Side-chain swaps in a nanobody modelled against a RelE/ParE family toxin

The starting design was a 113-residue nanobody (VHH) set against a type II toxin-antitoxin system RelE/ParE family toxin from Acidobacteriota. Its CDR loops lay across a strand near the target's N-terminus and the helices beside it. All structures and binding outcomes described here were computed, not measured.

Target sequence: MSKPVIPRVLAEDDLDRARDHYLATAGTDVAVDFLHDFEKAVTLISRFPETGSPKYGYEPSLAGIRFWPLKKFPFLIFYIETEHQIDVWRVMHSNMDITAGLHDPDSLP

Starting binder sequence: EVQLVESGGGVVQPGGSLRLSCVASRIGPVISRMAWYRQTPGNQRDWLATIRGDGRTKYADSVKGRFTVSRDNAKNTVYLQMNSLRPEDTALYYCRDLIRLYWGQGTLVTVSS

Structure prediction before any mutation:
Amino acid sequence: MSKPVIPRVLAEDDLDRARDHYLATAGTDVAVDFLHDFEKAVTLISRFPETGSPKYGYEPSLAGIRFWPLKKFPFLIFYIETEHQIDVWRVMHSNMDITAGLHDPDSLP
Amino acid sequence: EVQLVESGGGVVQPGGSLRLSCVASRIGPVISRMAWYRQTPGNQRDWLATIRGDGRTKYADSVKGRFTVSRDNAKNTVYLQMNSLRPEDTALYYCRDLIRLYWGQGTLVTVSS
């Protein structure tokens, strides 16, 4: 049984930004491929949430967070499993300063 | 693959109410941000309302206070409750999946005496 996956506001913004970047720089086909790659990764997360890396989850403010890399694009999906759902916190480019992006208090709701 | 099907359109008198539905089929586990739009002949589609996966909503000024968007994620359905309808609300109404970028086929609302 898989849980529903809920992108938080910041993750929706991340997705919009990545999609629009690919639309502007590489065209519609690449932007659609990015969204498909994201959907495939989220489908795996919904079925096997424990498989994602817990690398950043030992920090107090990030307890329980895991990440899962996209297969075709250089992005990481950061998510937290709860009792009833999986919350996607961020969708960040793998070359970004992950620690800074996850601890920026102005980015948290 | 993903299909969005609007329903609930029809003919109603000014001041009346209608409830539109948008059912999504064959969607993945992502609870998408969804929106309602409408289109009159010769014009582009106008944004009306957005609902996020967590239930938070936003409205265009032209419909704020009269229209309410809601969702039932167990049924993969988004609703648009339209109250105090006016002749200028006559349009083809569409839902859209804002993450997957799919459109529905539209449902016609006619407000006339």

Residues are numbered sequentially along each chain, not by an antibody scheme. In CDR1, P29 rested on target V42, T43 and S46, V30 on target P7 and V42, and I31 on target P4 and I6. The backbones of P29 and I31 also hydrogen-bonded to that of target V5. Binder R33 formed salt bridges with target E12 and D16, and R52 of CDR2 with target E12. In CDR3, R100 paired with target E39, and L101 lay against target R19. Each trial made one swap in the parent, meaning the best design up to that point.

Trial 1. Against the target, the I99P variant was predicted to perform about on par with the parent. In CDR3, I99 had only grazed target P7, E12 and L35. With proline, the backbone hydrogen-bonded to target R19, and binder V30 gained contact with target V5. These additions brought no clear advantage, and the parent was retained.

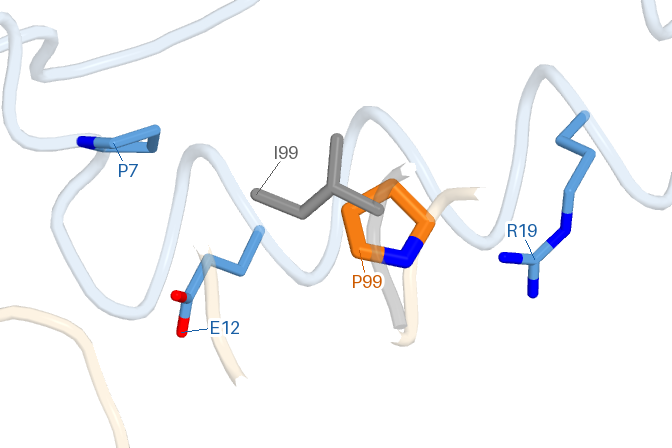
Binder swap I99P near target P7, E12 and R19, with the old side chain in gray, the new one in orange and target residues in blue. Here and below, any dashes link polar atoms that lie close in one sampled model; the text counts only contacts that most of the models share.

Trial 2. Variant P29N gave a predicted loss of affinity. Asparagine preserved the backbone bond to target V5 and both touched and hydrogen-bonded to target S46, but gave up proline's packing against V42 and T43. The new polar bond apparently did not repay the lost nonpolar contact, and proline stayed.

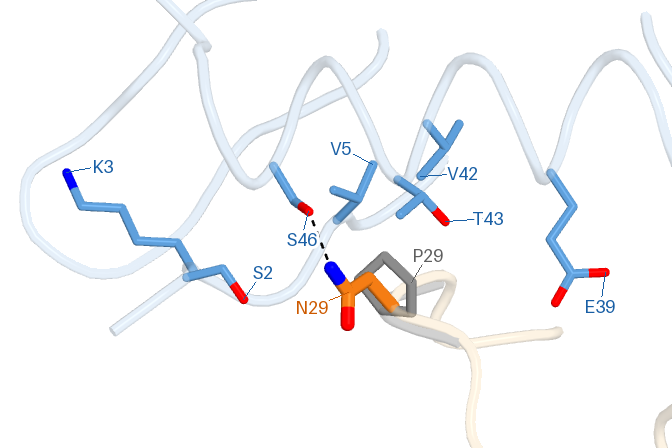
Binder swap P29N with target V5, V42, T43 and S46.

Trial 3. The computed effect of R52V on binding, judged against the parent, was a large reduction. Arginine had lain against target V9 and formed a salt bridge with target E12. Valine is short and uncharged, so it could not replace that bridge, although the variant yielded no reliable pose in which to check its contacts. The swap was dropped.

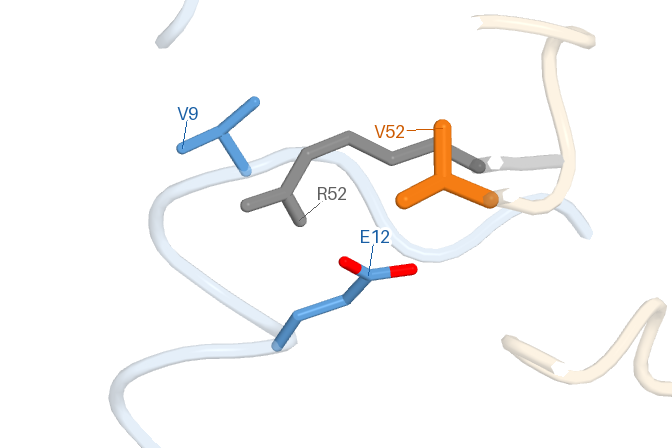
Binder swap R52V with target V9 and E12.

Trial 4. According to the prediction, the V30H variant bound the target far worse than the parent. Valine had sat against the nonpolar target residues P7 and V42, whereas the histidine variant could not be placed with confidence. A polar ring may have been costly to bury on such a surface. The parent was unchanged.

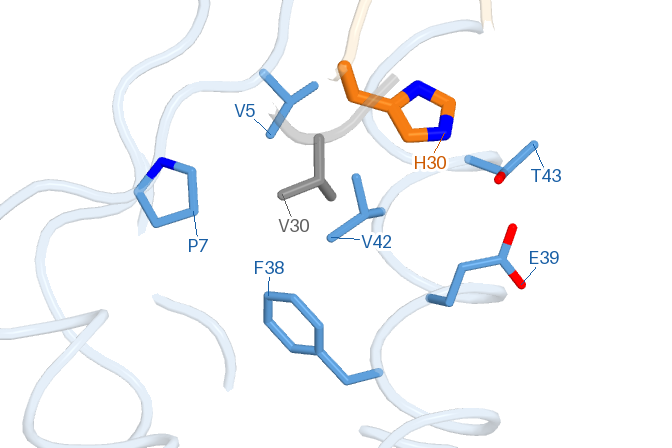
Binder swap V30H with target V5, P7, F38 and V42.

Trial 5. The swap R100Y improved predicted binding. It exchanged the salt bridge to target E39 for packing against target L35 and E39. Binder R26 took over as the charged partner of E39, and binder V30 gained contact with target V5. The ring thus seemed to add packing without leaving the acid unpaired. This variant became the parent.

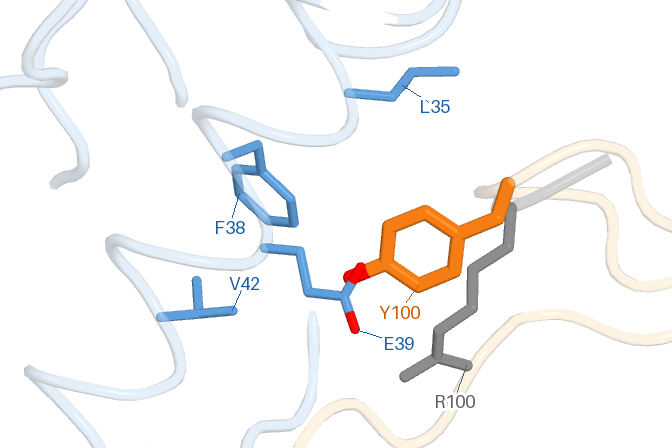
Binder swap R100Y with target L35, F38, E39 and V42.

Trial 6. Carrying V30F, the binder was expected to attach to the target far more firmly. Valine had touched target V5, P7 and V42; phenylalanine left V5 but reached target F38, probably filling the hydrophobic patch more completely. Elsewhere, binder R52 added packing against target E12, and the backbones of binder G53 and L98 gained hydrogen bonds to target E12 and R19, respectively. A close approach of positive charges, binder R56 and target R8, also disappeared. The new parent carried both V30F and R100Y.

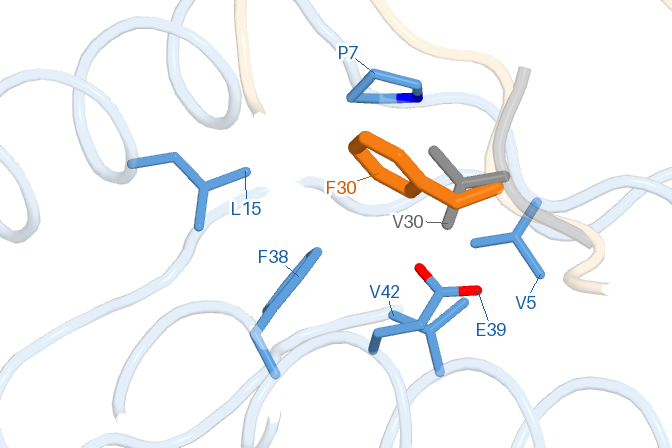
Binder swap V30F with target V5, P7, F38 and V42.

Trial 7. Against the target, the R52L variant was predicted to perform far worse than the parent. Leucine only brushed target V9 and E12, where arginine had packed against both and paired with the charge of E12. Together with R52V, this suggested that a hydrophobic side chain could not substitute for arginine's reach and positive charge. Arginine was kept.

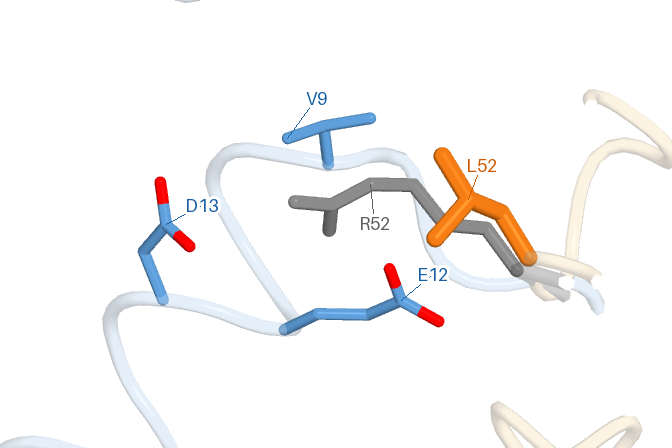
Binder swap R52L with target V9, E12 and D13.

Trial 8. Variant Y100D gave a large predicted loss of affinity. In the parent, tyrosine lay against target L35 and E39 and also hydrogen-bonded to E39. No dependable pose emerged for the variant, but aspartate would remove the ring and plausibly put a negative charge beside that glutamate. The swap was discarded.

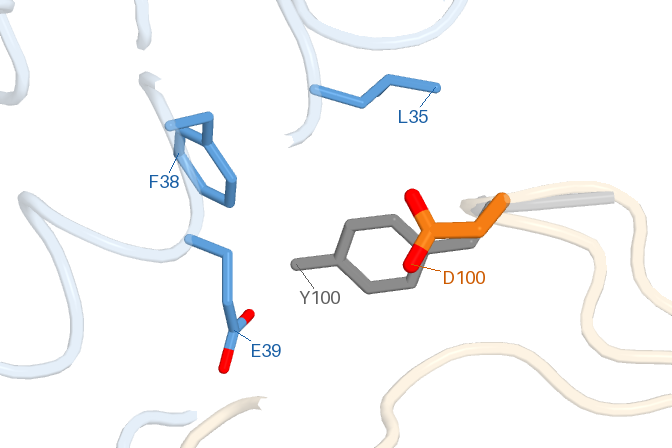
Binder swap Y100D, with the variant laid onto the parent's pose, near target L35, F38 and E39.

Trial 9. The modelled effect of F30M on binding, relative to the parent, was a reduction. Methionine still reached target P7 and F38, but touched V5 in place of V42. A flexible hydrophobic chain appeared to be only a partial substitute for the broad, rigid ring, and phenylalanine stayed.

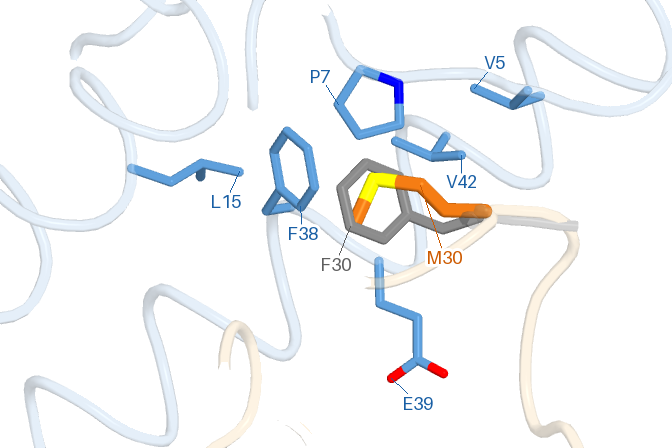
Binder swap F30M with target V5, P7, F38 and V42.

Trial 10. According to the prediction, the F30G variant bound far worse than the parent. Packing against target P7, F38 and V42 gave way to a glancing contact with V5, and the binder shifted. Binder P29 gained target E39 but lost S46 and its backbone bond to V5, while binder I31 lost target P4. The ring had probably helped seat the whole loop, and it was retained.

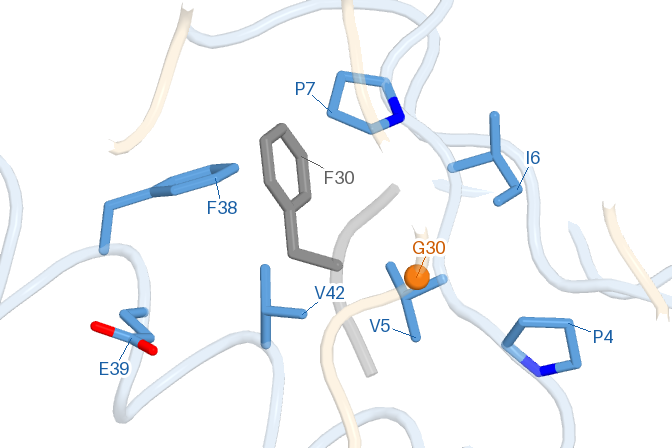
Binder swap F30G with target P4, V5, P7, F38 and V42.

Trial 11. The swap Y100I greatly worsened predicted binding. Isoleucine made only marginal contact with target L35 and E39 and had no hydroxyl to bond with E39. Hydrophobic character alone therefore seemed insufficient where tyrosine offered a long, flat side chain with a polar tip. The parent stood.

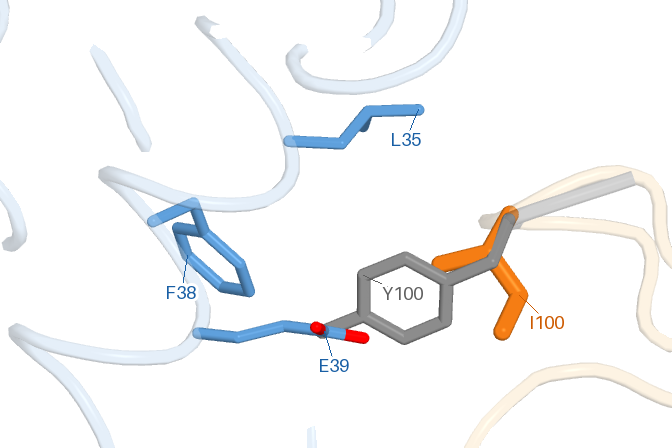
Binder swap Y100I with target L35, F38 and E39.

Trial 12. Carrying G53L, the binder was expected to attach much less firmly. Leucine touched target I6, but glycine's backbone bond to target E12 was gone. Binder I99 and Y100 gained target L15 and H36, respectively, yet binder P29 lost target S46 and its bond to V5, and binder I31 lost target P4. Added bulk in CDR2 may have disturbed the seating of CDR1. Glycine was kept.

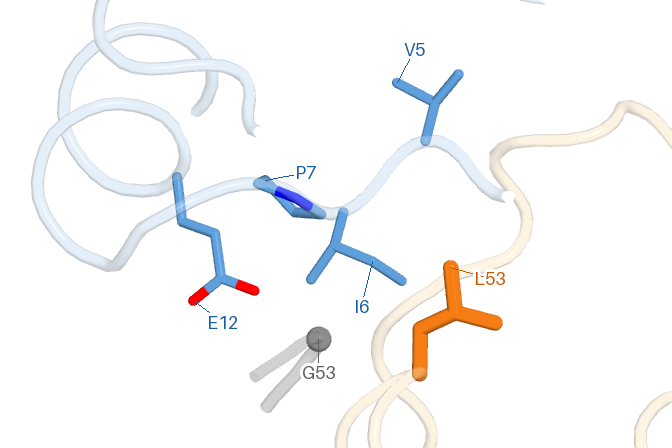
Binder swap G53L with target V5, I6, P7 and E12.

Trial 13. Against the target, the R56S variant was predicted to perform roughly as well as the parent. This CDR2 arginine had only skimmed target V9, and serine made no lasting contact. Binder Y100 lost its packing against target E39 without an evident penalty. Position 56 appeared peripheral, and the swap was not carried forward.

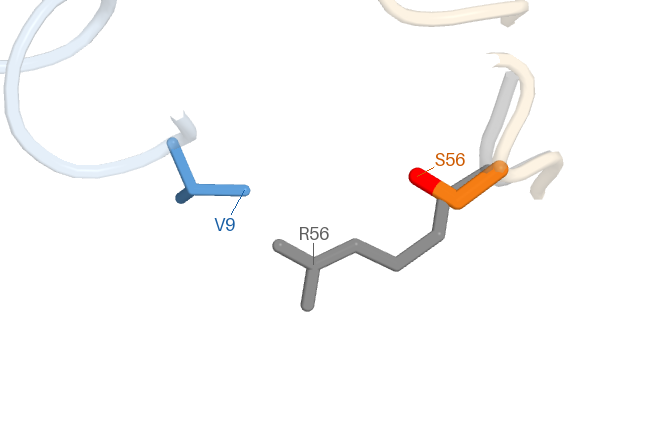
Binder swap R56S with target V9.

Trial 14. Variant L101G gave a predicted loss of affinity. Leucine had leaned on target R19, whose long side chain offers nonpolar surface below its charged tip, and glycine had no persistent contact. The lost packing, perhaps with a more flexible CDR3, was the likely cost. Leucine stayed.

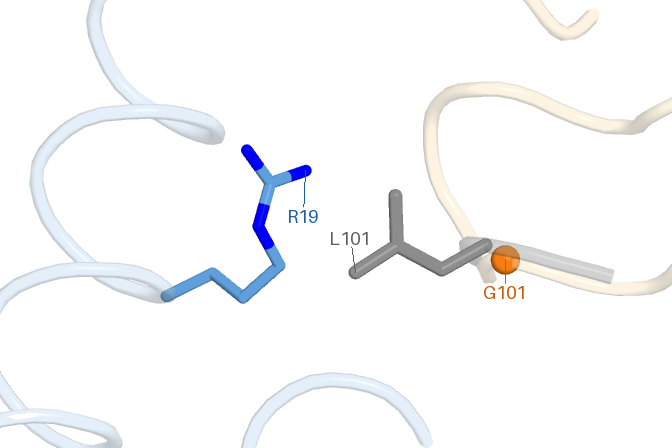
Binder swap L101G with target R19.

Trial 15. The computed effect of I31L on binding, judged against the parent, was a reduction. Like isoleucine, leucine lay against target P4 and I6 and made the backbone bond to V5, so the contacts did not explain the result. Isoleucine's greater preference for an extended backbone was one possible reason. The swap was dropped.

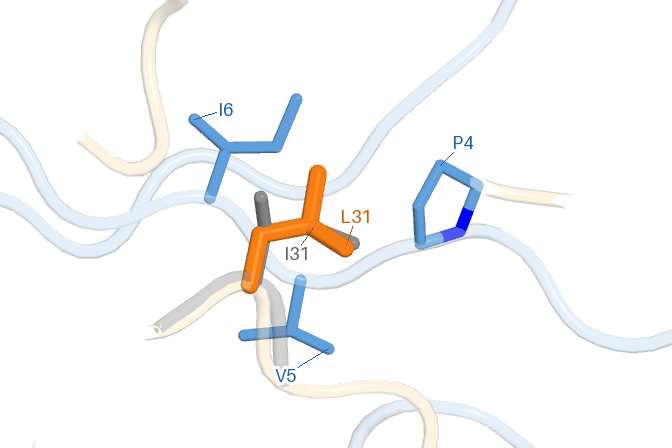
Binder swap I31L with target P4, V5 and I6.

Trial 16. According to the prediction, the P29F variant bound far worse than the parent. Proline's contacts with target V5, V42, T43 and S46 vanished, and phenylalanine found no stable replacement as the binder moved. Binder F30 traded target F38 for V5, and binder I31 lost target P4 and its bond to V5. New CDR3 contacts with target L15 and H36 did not compensate. The ring was probably too large for this site, and proline was retained.

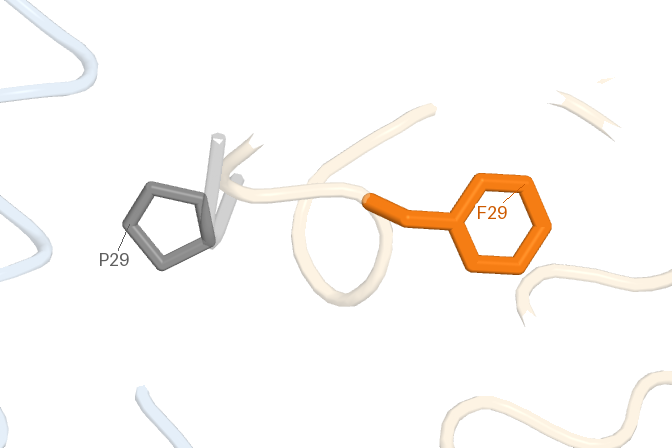
Binder swap P29F, with the parent laid onto the variant's pose and no target residue near enough to be drawn.

Trial 17. The swap F30S sharply worsened predicted binding. The variant's placement was too uncertain to assign contacts. Small, polar serine presumably could not cover target P7, F38 and V42 as the ring had, and the parent was unchanged.

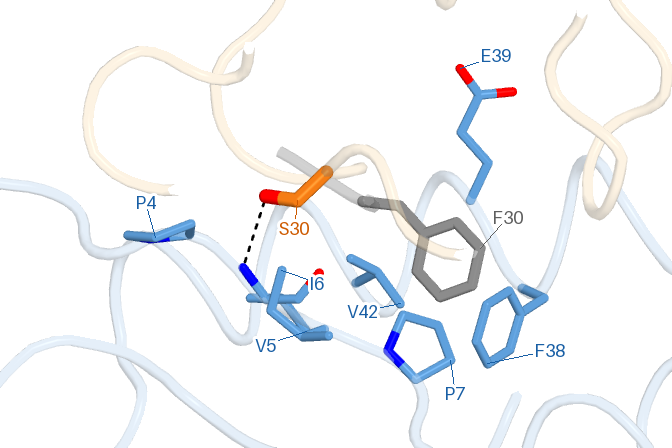
Binder swap F30S with target V5, P7, F38 and V42.

Trial 18. Carrying G53D, the binder was expected to attach far less firmly. Glycine had brought its backbone within bonding distance of target E12, whereas the variant gave no trustworthy pose. Repulsion from E12 may have contributed, but uncharged leucine had also fared badly, pointing to limited room or a backbone shape suited to glycine. The swap was discarded.

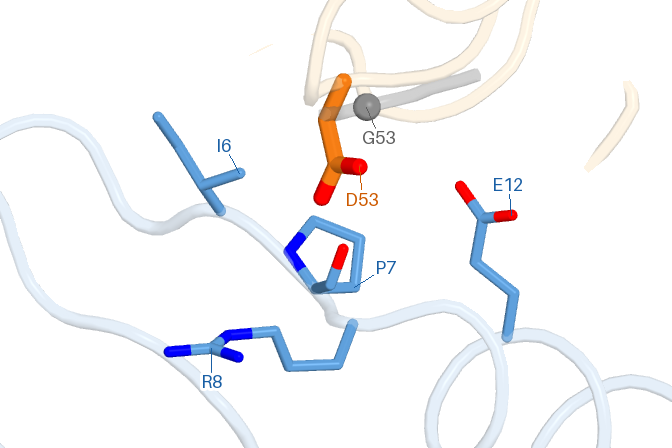
Binder swap G53D, with the variant laid onto the parent's pose, near target I6, P7, R8 and E12.

Trial 19. Against the target, the F30N variant was predicted to perform far worse than the parent. Asparagine lost the packing against target P7, F38 and V42 and scarcely reached V5. Binder I31 and I99 gained target F38 and L35, respectively, but binder P29 lost target S46 and its bond to V5, and I31 lost target P4. A polar side chain again seemed ill suited to this patch, and phenylalanine was kept.

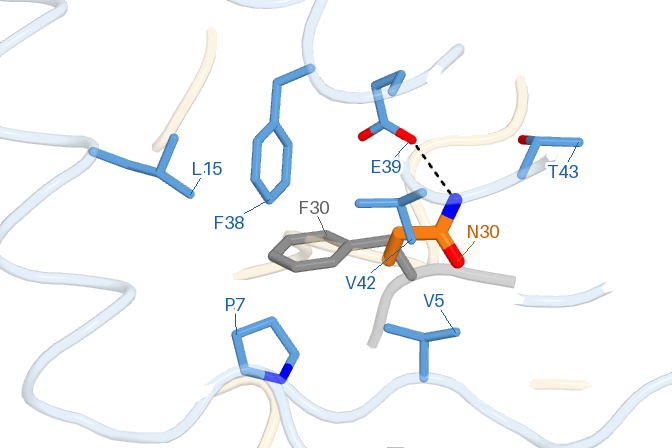
Binder swap F30N with target V5, P7, F38 and V42.

The best design overall was that of trial 6, carrying V30F and R100Y. Its interface was modelled with confidence, and it was predicted to bind far better than the starting design.

Final binder sequence: EVQLVESGGGVVQPGGSLRLSCVASRIGPFISRMAWYRQTPGNQRDWLATIRGDGRTKYADSVKGRFTVSRDNAKNTVYLQMNSLRPEDTALYYCRDLIYLYWGQGTLVTVSS

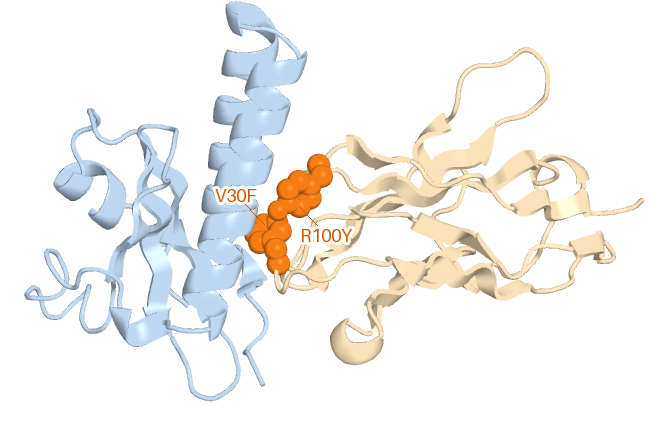
The whole final complex, with the target in pale blue, the binder in pale orange and the side chains introduced by V30F and R100Y as orange spheres.

Against this target, the predictions favored a CDR1 bonded backbone to backbone with target V5 and anchored by a large nonpolar ring at binder position 30, over target P7, F38 and V42. Methionine was a weaker substitute, and small or polar residues were much weaker. On either side, compact proline at 29 and isoleucine at 31 were preferred to the alternatives tried.

Near the acidic target E12, the predictions favored a long, positive arginine at binder position 52 and glycine at 53. Binder R33 also paired with target E12 and D16, although it was never varied. In CDR3, they favored tyrosine at 100 against target L35 and E39, and leucine at 101 against target R19. Binder positions 56 and 99 each tolerated the one swap tried. The changes to avoid, by these predictions, were bulk at 29, small or polar residues at 30, shorter uncharged residues at 52, added side chains at 53, and loss of the ring at 100 or the side chain at 101.